# Nanobody edits against a Brevundimonas RelE/ParE family toxin

The target is a type II toxin-antitoxin system RelE/ParE family toxin from an unclassified Brevundimonas.

Target sequence: MEIASIRHKALRQFAETGRSKGLPAALVGRLTNILAYIDAIATEDELLFPPNFGAHRLTGDRAGVWSLVLTRNWRLTFRVTPDLEIEDMDLEDYH

Starting nanobody, numbered sequentially along the chain: QVQLQESGGGLVQPGGSLRLSCAASGTISSMKLVGWYRQAPGKERELVASILKNDYKVYAESVEGRFTISRDNVKNTLYLQMNSLKPEDTAMYYCRDTKSESWGQGTQVTVSS

All structures and binding outcomes here are computed predictions, and none has been tested by experiment.

## Step 1: Ser30Lys + Lys99His + Glu101Asp

This variant is expected to be a stronger binder than the starting nanobody, and all three edits are carried forward. Position 30 in CDR1 and positions 99 and 101 in CDR3 make no steady contact with the target before or after. Elsewhere, binder Tyr56 gains a hydrogen bond to target Asn52, and binder Arg96 gains a salt bridge with target Glu46. The benefit may therefore be indirect, and it cannot be assigned to any one edit.

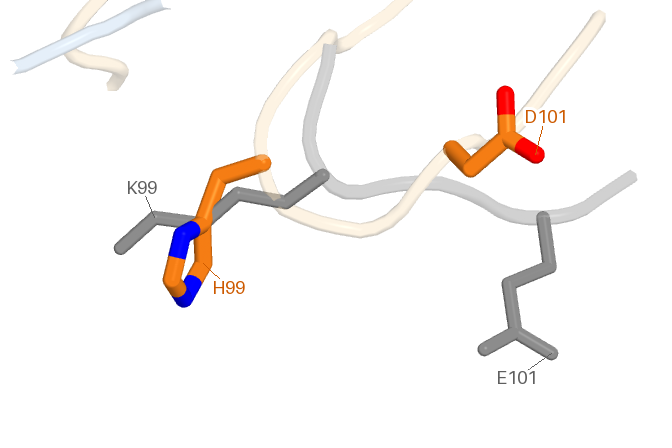
Lys99His and Glu101Asp, with old side chains in gray and new ones in orange; target residues, blue in the close-ups, are too distant to appear here. The close-ups each come from a single predicted structure, whose polar contacts are dashed; the text follows the consensus of the predictions, so the two can differ.

## Step 2: Lys32Leu

This single CDR1 edit is predicted to diminish binding sharply and is discarded. Binder Lys32 forms a salt bridge with target Asp39 and packs against target Ala40, whereas leucine only grazes them. Lysine's long aliphatic stem and charged tip probably both suit this site, and the shorter, neutral leucine replaces neither well.

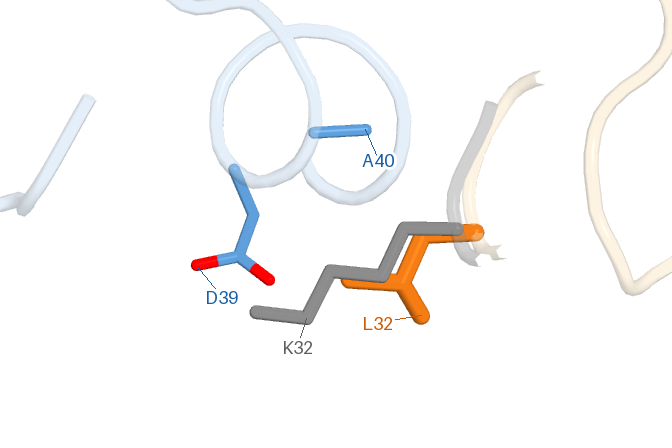
Lys32Leu beside target Asp39 and Ala40.

## Step 3: Lys32Ile + Leu52Lys + Tyr56Trp

The combination ranks far lower than the best design so far and is dropped. No reliable binding pose emerges, so only the original contacts can be described. Isoleucine cannot keep the salt bridge from binder Lys32 to target Asp39. In CDR2, lysine brings a charge to where Leu52 packs on target Ala36 and Tyr37, and tryptophan lacks the hydroxyl of Tyr56, which hydrogen-bonds to target Asn52. Any of these changes could contribute.

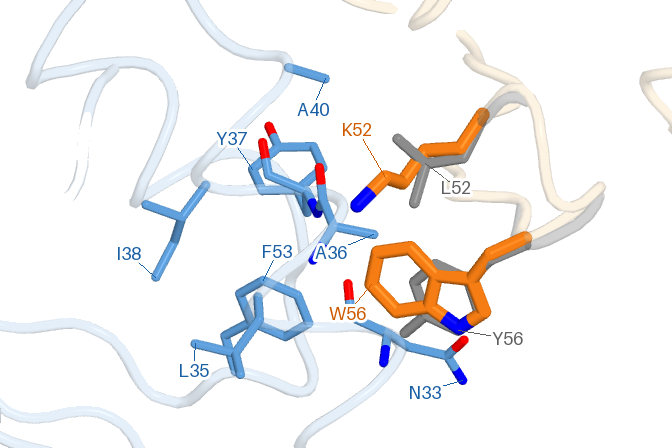
Tyr56Trp and Leu52Lys overlaid on the earlier design's pose, near target Asn33, Ala36, Tyr37 and Phe53.

## Step 4: Lys57Ile

Predicted binding is essentially unchanged, and Lys57 stays. Neither side chain at this CDR2 position engages the target steadily. Neighboring Tyr56 loses its hydrogen bond to target Asn52, which suggests that this bond is not decisive on its own.

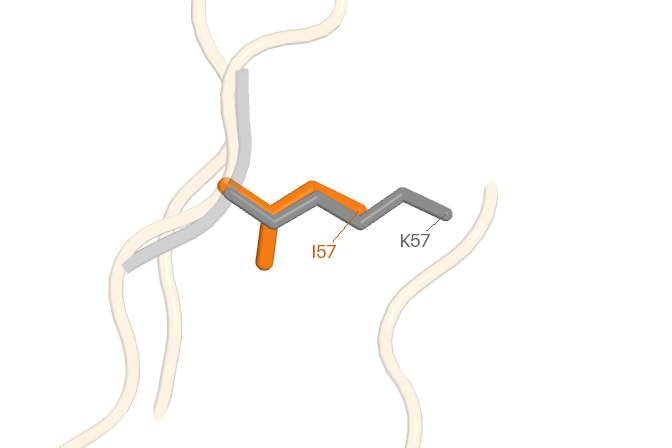
Lys57Ile, with no target residue near enough to be drawn.

## Step 5: Leu52Phe + Val58Ile

These two CDR2 edits are computed to be highly unfavorable and are not kept. Binder Leu52 rests on target Ala36 and Tyr37, and binder Val58 on target Tyr37 and Pro50. Both replacements are hydrophobic but larger, and the variant cannot be placed on the target with confidence. Crowding around target Tyr37 is plausible, although this step cannot separate the two edits.

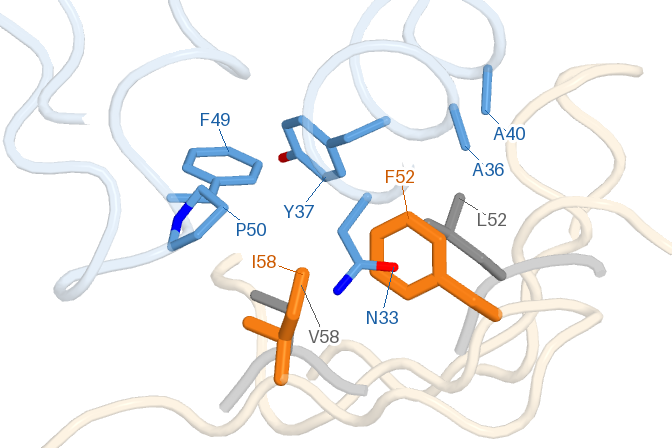
Leu52Phe and Val58Ile with target Ala36, Tyr37, Phe49 and Pro50.

## Step 6: Leu33Ser + Tyr59Glu + Arg96Leu

A much weaker binder is expected from this set, which is rejected. Its binding pose is uncertain. Serine removes most of the hydrophobic side chain that binder Leu33, in CDR1, lays against target Tyr37 and Ala40, while leucine at 96 cannot form a salt bridge with target Glu46. Binder Tyr59 only brushes target Phe49 and Pro51, so the other two edits are the likelier causes.

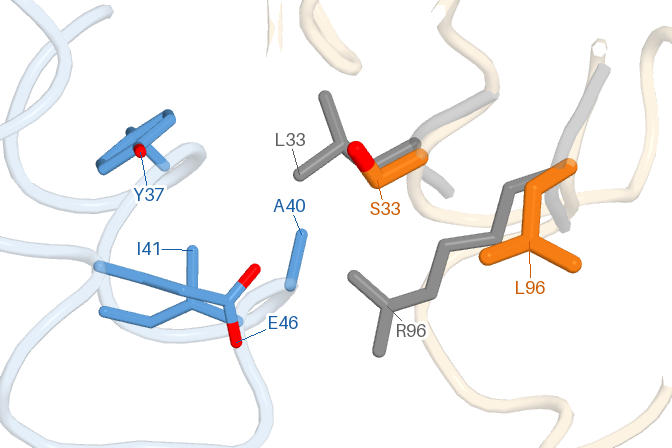
Leu33Ser and Arg96Leu superimposed on the earlier design's pose, with target Tyr37, Ala40, Ile41 and Glu46.

## Step 7: Thr98Ser

This CDR3 edit is predicted to boost binding and joins the best design so far. Threonine and serine both make only marginal contact with target Ala40, Ile41, Ala42 and Glu46. However, binder His99 now forms a backbone-to-backbone hydrogen bond with target Ala40, and binder Leu52 extends its packing to target Asn33. Removing a methyl group may let the loop settle closer to the end of the target helix.

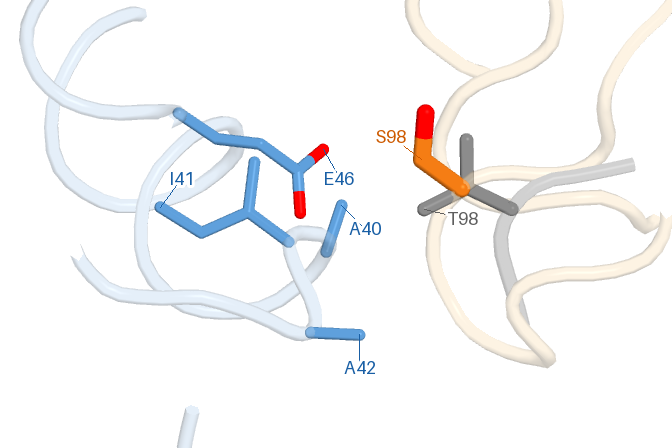
Thr98Ser facing target Ala40, Ile41, Ala42 and Glu46.

## Step 8: Lys32Arg + Tyr56Asn

The pair ranks much lower and is set aside. No dependable pose is found. Arginine preserves the charge that binder Lys32 offers target Asp39, but its tip is broader. Asparagine can form hydrogen bonds, but lacks the reach and the ring with which binder Tyr56 bonds to target Asn52 and packs on target Asn33. Keeping charge and polarity is apparently not enough at one or both sites.

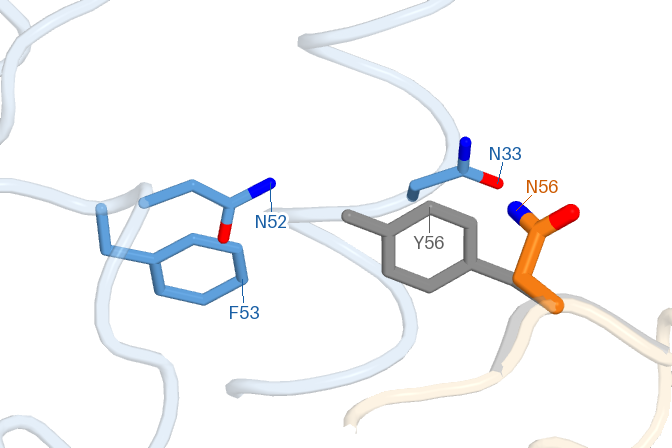
Tyr56Asn placed on the earlier design's pose, beside target Asn33, Asn52 and Phe53.

## Step 9: Val58Phe + Ser98Ile + His99Ser

Together these edits are predicted to diminish binding greatly, and none is retained. Binder Phe58 reaches target Tyr37, Phe49 and Phe53 as well as Pro50, where valine packs, so broader contact does not ensure a better design. Binder Ile98 remains at the margin of the interface, and Ser99 packs on target Ala40 without the backbone hydrogen bond. A bulky residue at 98 may unsettle CDR3, though the edits are not tested separately.

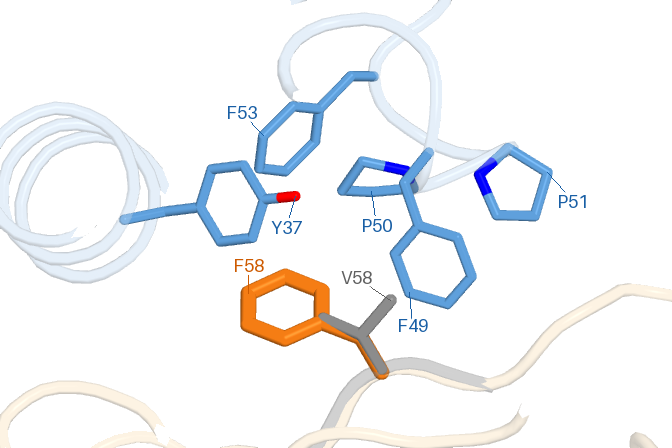
Val58Phe among target Tyr37, Phe49, Pro50, Pro51 and Phe53.

## Step 10: Leu33Ala + Tyr56Phe + Ser98Gly

This variant is expected to be a far weaker binder and is discarded. It has no well-defined pose, and every edit trims a side chain. Alanine gives up much of the surface that binder Leu33 presents to target Tyr37 and Ala40, phenylalanine lacks the hydroxyl available to target Asn52, and glycine may loosen CDR3. Given step 4, the lost hydrogen bond alone seems an unlikely explanation.

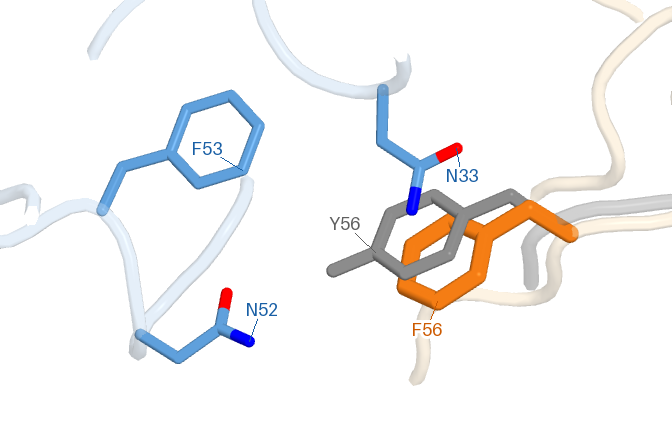
Tyr56Phe overlaid on the earlier design's pose, with target Asn33, Asn52 and Phe53.

## Step 11: Arg96Lys + Ser98Thr + Asp101Thr

These CDR3 edits are computed to be unfavorable, and the best design so far stands. Lys96 fails to keep arginine's salt bridge with target Glu46, which instead takes a hydrogen bond from binder Thr98. Position 101 loses its faint contact with target Ala42.

The wider interface also shifts. Binder Leu33 trades target Tyr37 for Ile41, binder Val58 and Ala60 pick up target Phe49, and binder Leu52 and Asn54 lose their contacts with target Asn33. Arginine's longer reach may matter, but the set also reverses the helpful edit of step 7.

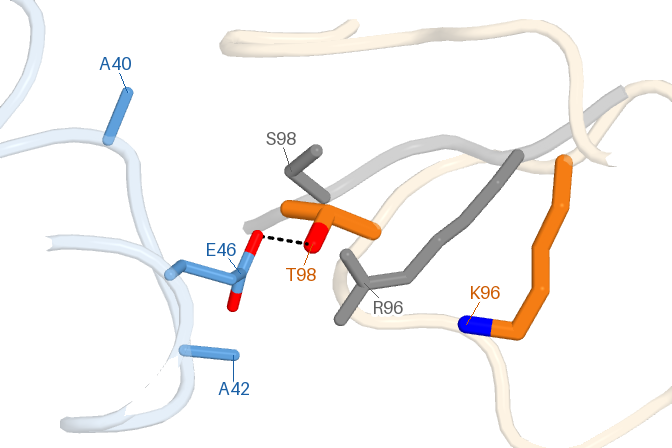
Ser98Thr and Arg96Lys near target Ala40, Ala42 and Glu46.

## Step 12: Arg96Gly + Ser98Gly + His99Arg

The variant ranks far lower and is not adopted. Neither glycine holds a steady contact, and the salt bridge to target Glu46 disappears. Binder Arg99 hydrogen-bonds to the backbone of target Asp39 and Ala40 and packs on Ala42, in place of histidine's backbone-to-backbone bond. Binder Val58 and Ala60 again gain target Phe49, while binder Leu52 leaves target Asn33 and binder Tyr56 loses its bond to target Asn52. The new contacts seem unable to offset these losses and a more flexible loop.

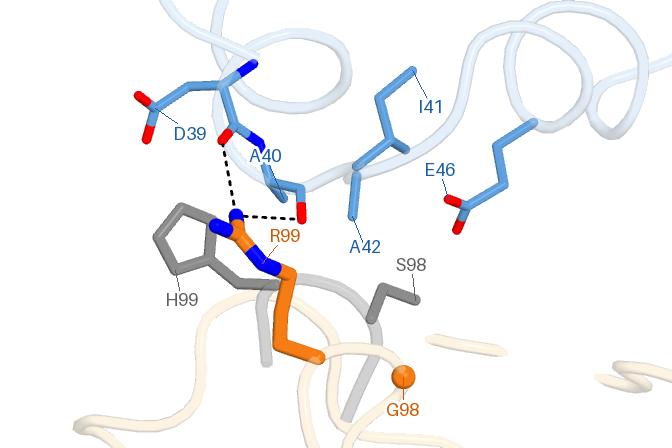
His99Arg and Ser98Gly with target Asp39, Ala40, Ala42 and Glu46.

## Step 13: Asn54Gln + Tyr56Arg + Val58Ile

A large drop in binding is predicted for these CDR2 edits, so they are left behind. The pose is unresolved. Glutamine lengthens the side chain with which binder Asn54 hydrogen-bonds to target Asn33, and arginine replaces the ring packed on that same residue with a flexible, charged chain. Isoleucine adds bulk beside target Pro50. Disruption around target Asn33 is a reasonable but unproven explanation.

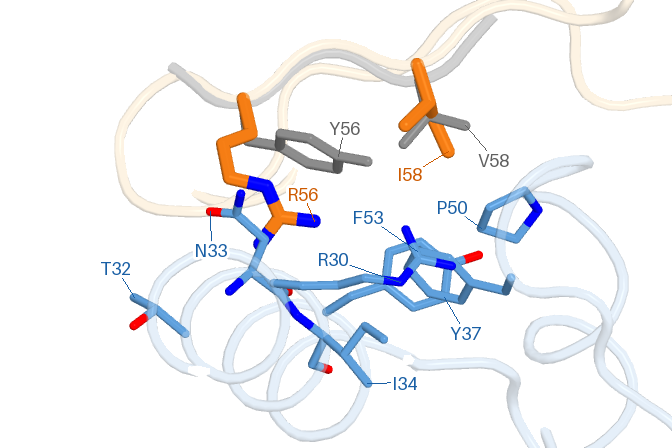
Tyr56Arg and Val58Ile laid over the earlier design's pose, near target Arg30, Asn33, Tyr37, Pro50 and Phe53.

## Step 14: Leu33Gly + Asn54Gly + Arg96Lys

This set is computed to be strongly unfavorable and is rejected. It yields no trustworthy pose. The glycines remove the side chains that pack on target Tyr37 and Ala40 and hydrogen-bond to target Asn33, and Lys96 did not engage target Glu46 in step 11. Contacts from all three CDRs are probably weakened at once.

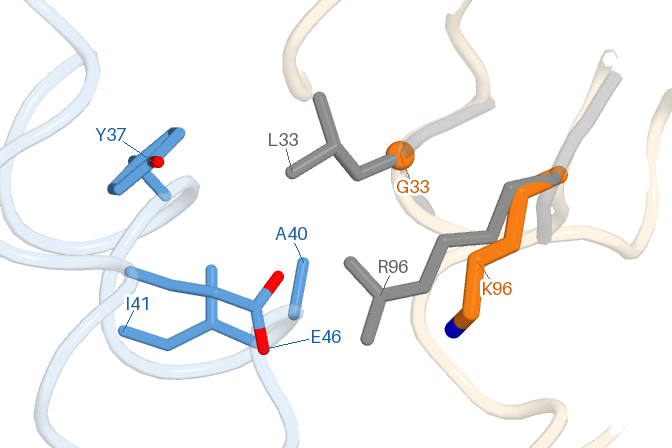
Leu33Gly and Arg96Lys on the earlier design's pose, with target Tyr37, Ala40, Ile41 and Glu46.

## Step 15: Leu33Phe + Leu52Gly

The result is expected to be a much weaker binder, and both leucines stay. Again the variant's placement is uncertain. The two binder leucines cover adjoining parts of one target helix, from Asn33 to Ala40, and share target Tyr37. Phenylalanine may overfill one site while glycine empties the other.

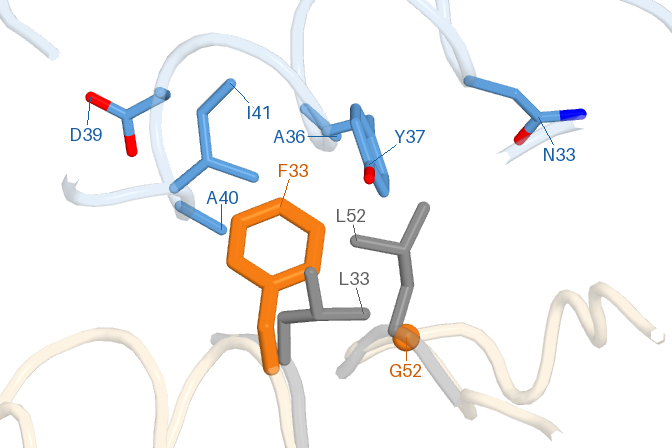
Leu33Phe and Leu52Gly superimposed on the earlier design's pose, along target Asn33, Ala36, Tyr37 and Ala40.

## Step 16: Val58Ile + His99Thr

This pair ranks higher, and both edits are carried forward. Binder Ile58 keeps target Pro50 and also packs on target Tyr37, a contact that valine made earlier but had since lost. Binder Thr99 retains the backbone-to-backbone bond with target Ala40 and adds a side-chain hydrogen bond to that residue's backbone. Either edit could supply the gain. Since Ile58 is accommodated here, the accompanying edits are the likelier causes of the declines in steps 5 and 13.

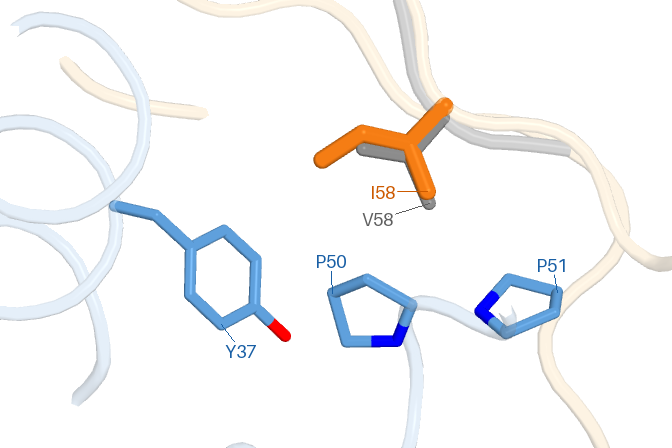
Val58Ile beside target Tyr37, Pro50 and Pro51.

## Step 17: Ser98Phe + Thr99Ile

These CDR3 edits are predicted to diminish binding severely and are dropped. No convincing pose is obtained. Phenylalanine puts a large ring where binder Ser98 lightly touches target Ala40, Ala42 and Glu46. Isoleucine is branched like threonine, but has no hydroxyl to offer the backbone of target Ala40. Crowding, the lost bond or both may be responsible.

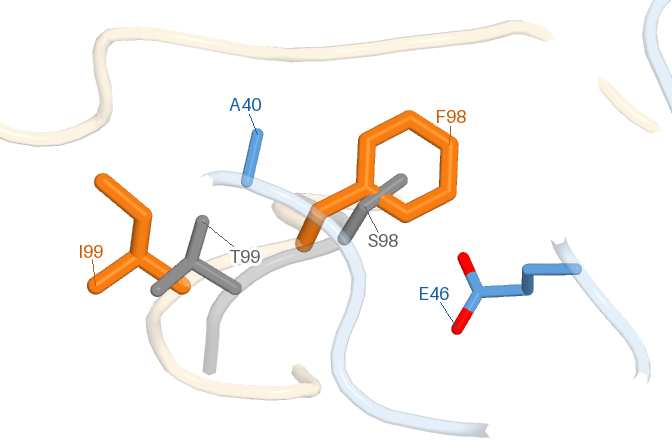
Ser98Phe and Thr99Ile overlaid on the earlier design's pose, near target Ala40 and Glu46.

## Step 18: Ile58Ser + Tyr59Ala + Ser98Asp

The combination ranks far lower and is not kept. Binder Ser58 touches target Phe49 and Pro50 but no longer Tyr37, and position 59 remains peripheral. Binder Asp98 places a negative charge near target Glu46, and the salt bridge from binder Arg96 disappears. Framework Tyr37 of the binder also loses target Phe49, and binder Leu52 loses target Asn33, although binder Tyr56 gains target Phe53. Charge repulsion and poorer hydrophobic packing plausibly both contribute.

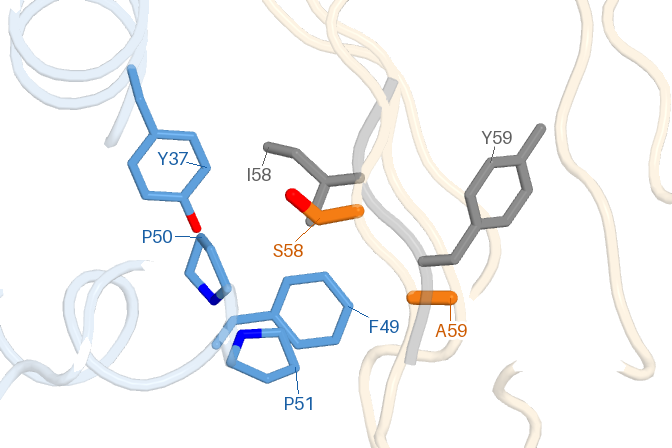
Ile58Ser and Tyr59Ala with target Tyr37, Phe49, Pro50 and Pro51.

## Final design

The best design overall comes from step 16 and differs from the start by Ser30Lys + Val58Ile + Thr98Ser + Lys99Thr + Glu101Asp. It is expected to be a much stronger binder than the starting nanobody, and its interface is predicted with confidence.

Final sequence: QVQLQESGGGLVQPGGSLRLSCAASGTISKMKLVGWYRQAPGKERELVASILKNDYKIYAESVEGRFTISRDNVKNTLYLQMNSLKPEDTAMYYCRDSTSDSWGQGTQVTVSS

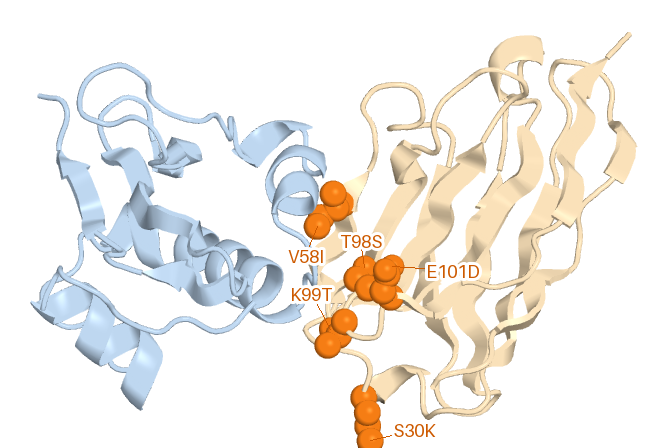
The whole final complex, with the target in pale blue, the binder in pale orange and the side chains that differ from the start as orange spheres.

## What the predictions favor against this target

The predictions favor medium-sized aliphatic side chains around target Tyr37. Binder Leu33 and Leu52 cover the helix face from target Asn33 to Ala40, and binder Ile58 spans target Tyr37 and Pro50. From the framework, binder Tyr37 and Leu47 pack on target Phe49, and binder Glu61 on target Pro51. Every variant that replaces Leu33 or Leu52 ranks far lower, although all carry other edits too.

Positive charges are favored opposite the acidic residues, with binder Lys32 at target Asp39 and binder Arg96 at target Glu46. The evidence is most direct for Lys32, the only one of the two changed in isolation. In CDR2, the preferred design keeps Asn54 to hydrogen-bond with target Asn33, and Tyr56 to pack on that residue and bond with target Asn52. In CDR3, small polar residues are favored: serine at 98, and threonine at 99 to engage the backbone of target Ala40.

The predictions argue against removing either salt bridge, shrinking or enlarging the two leucines, replacing Tyr56, or putting a bulky or acidic residue at binder position 98, next to target Glu46.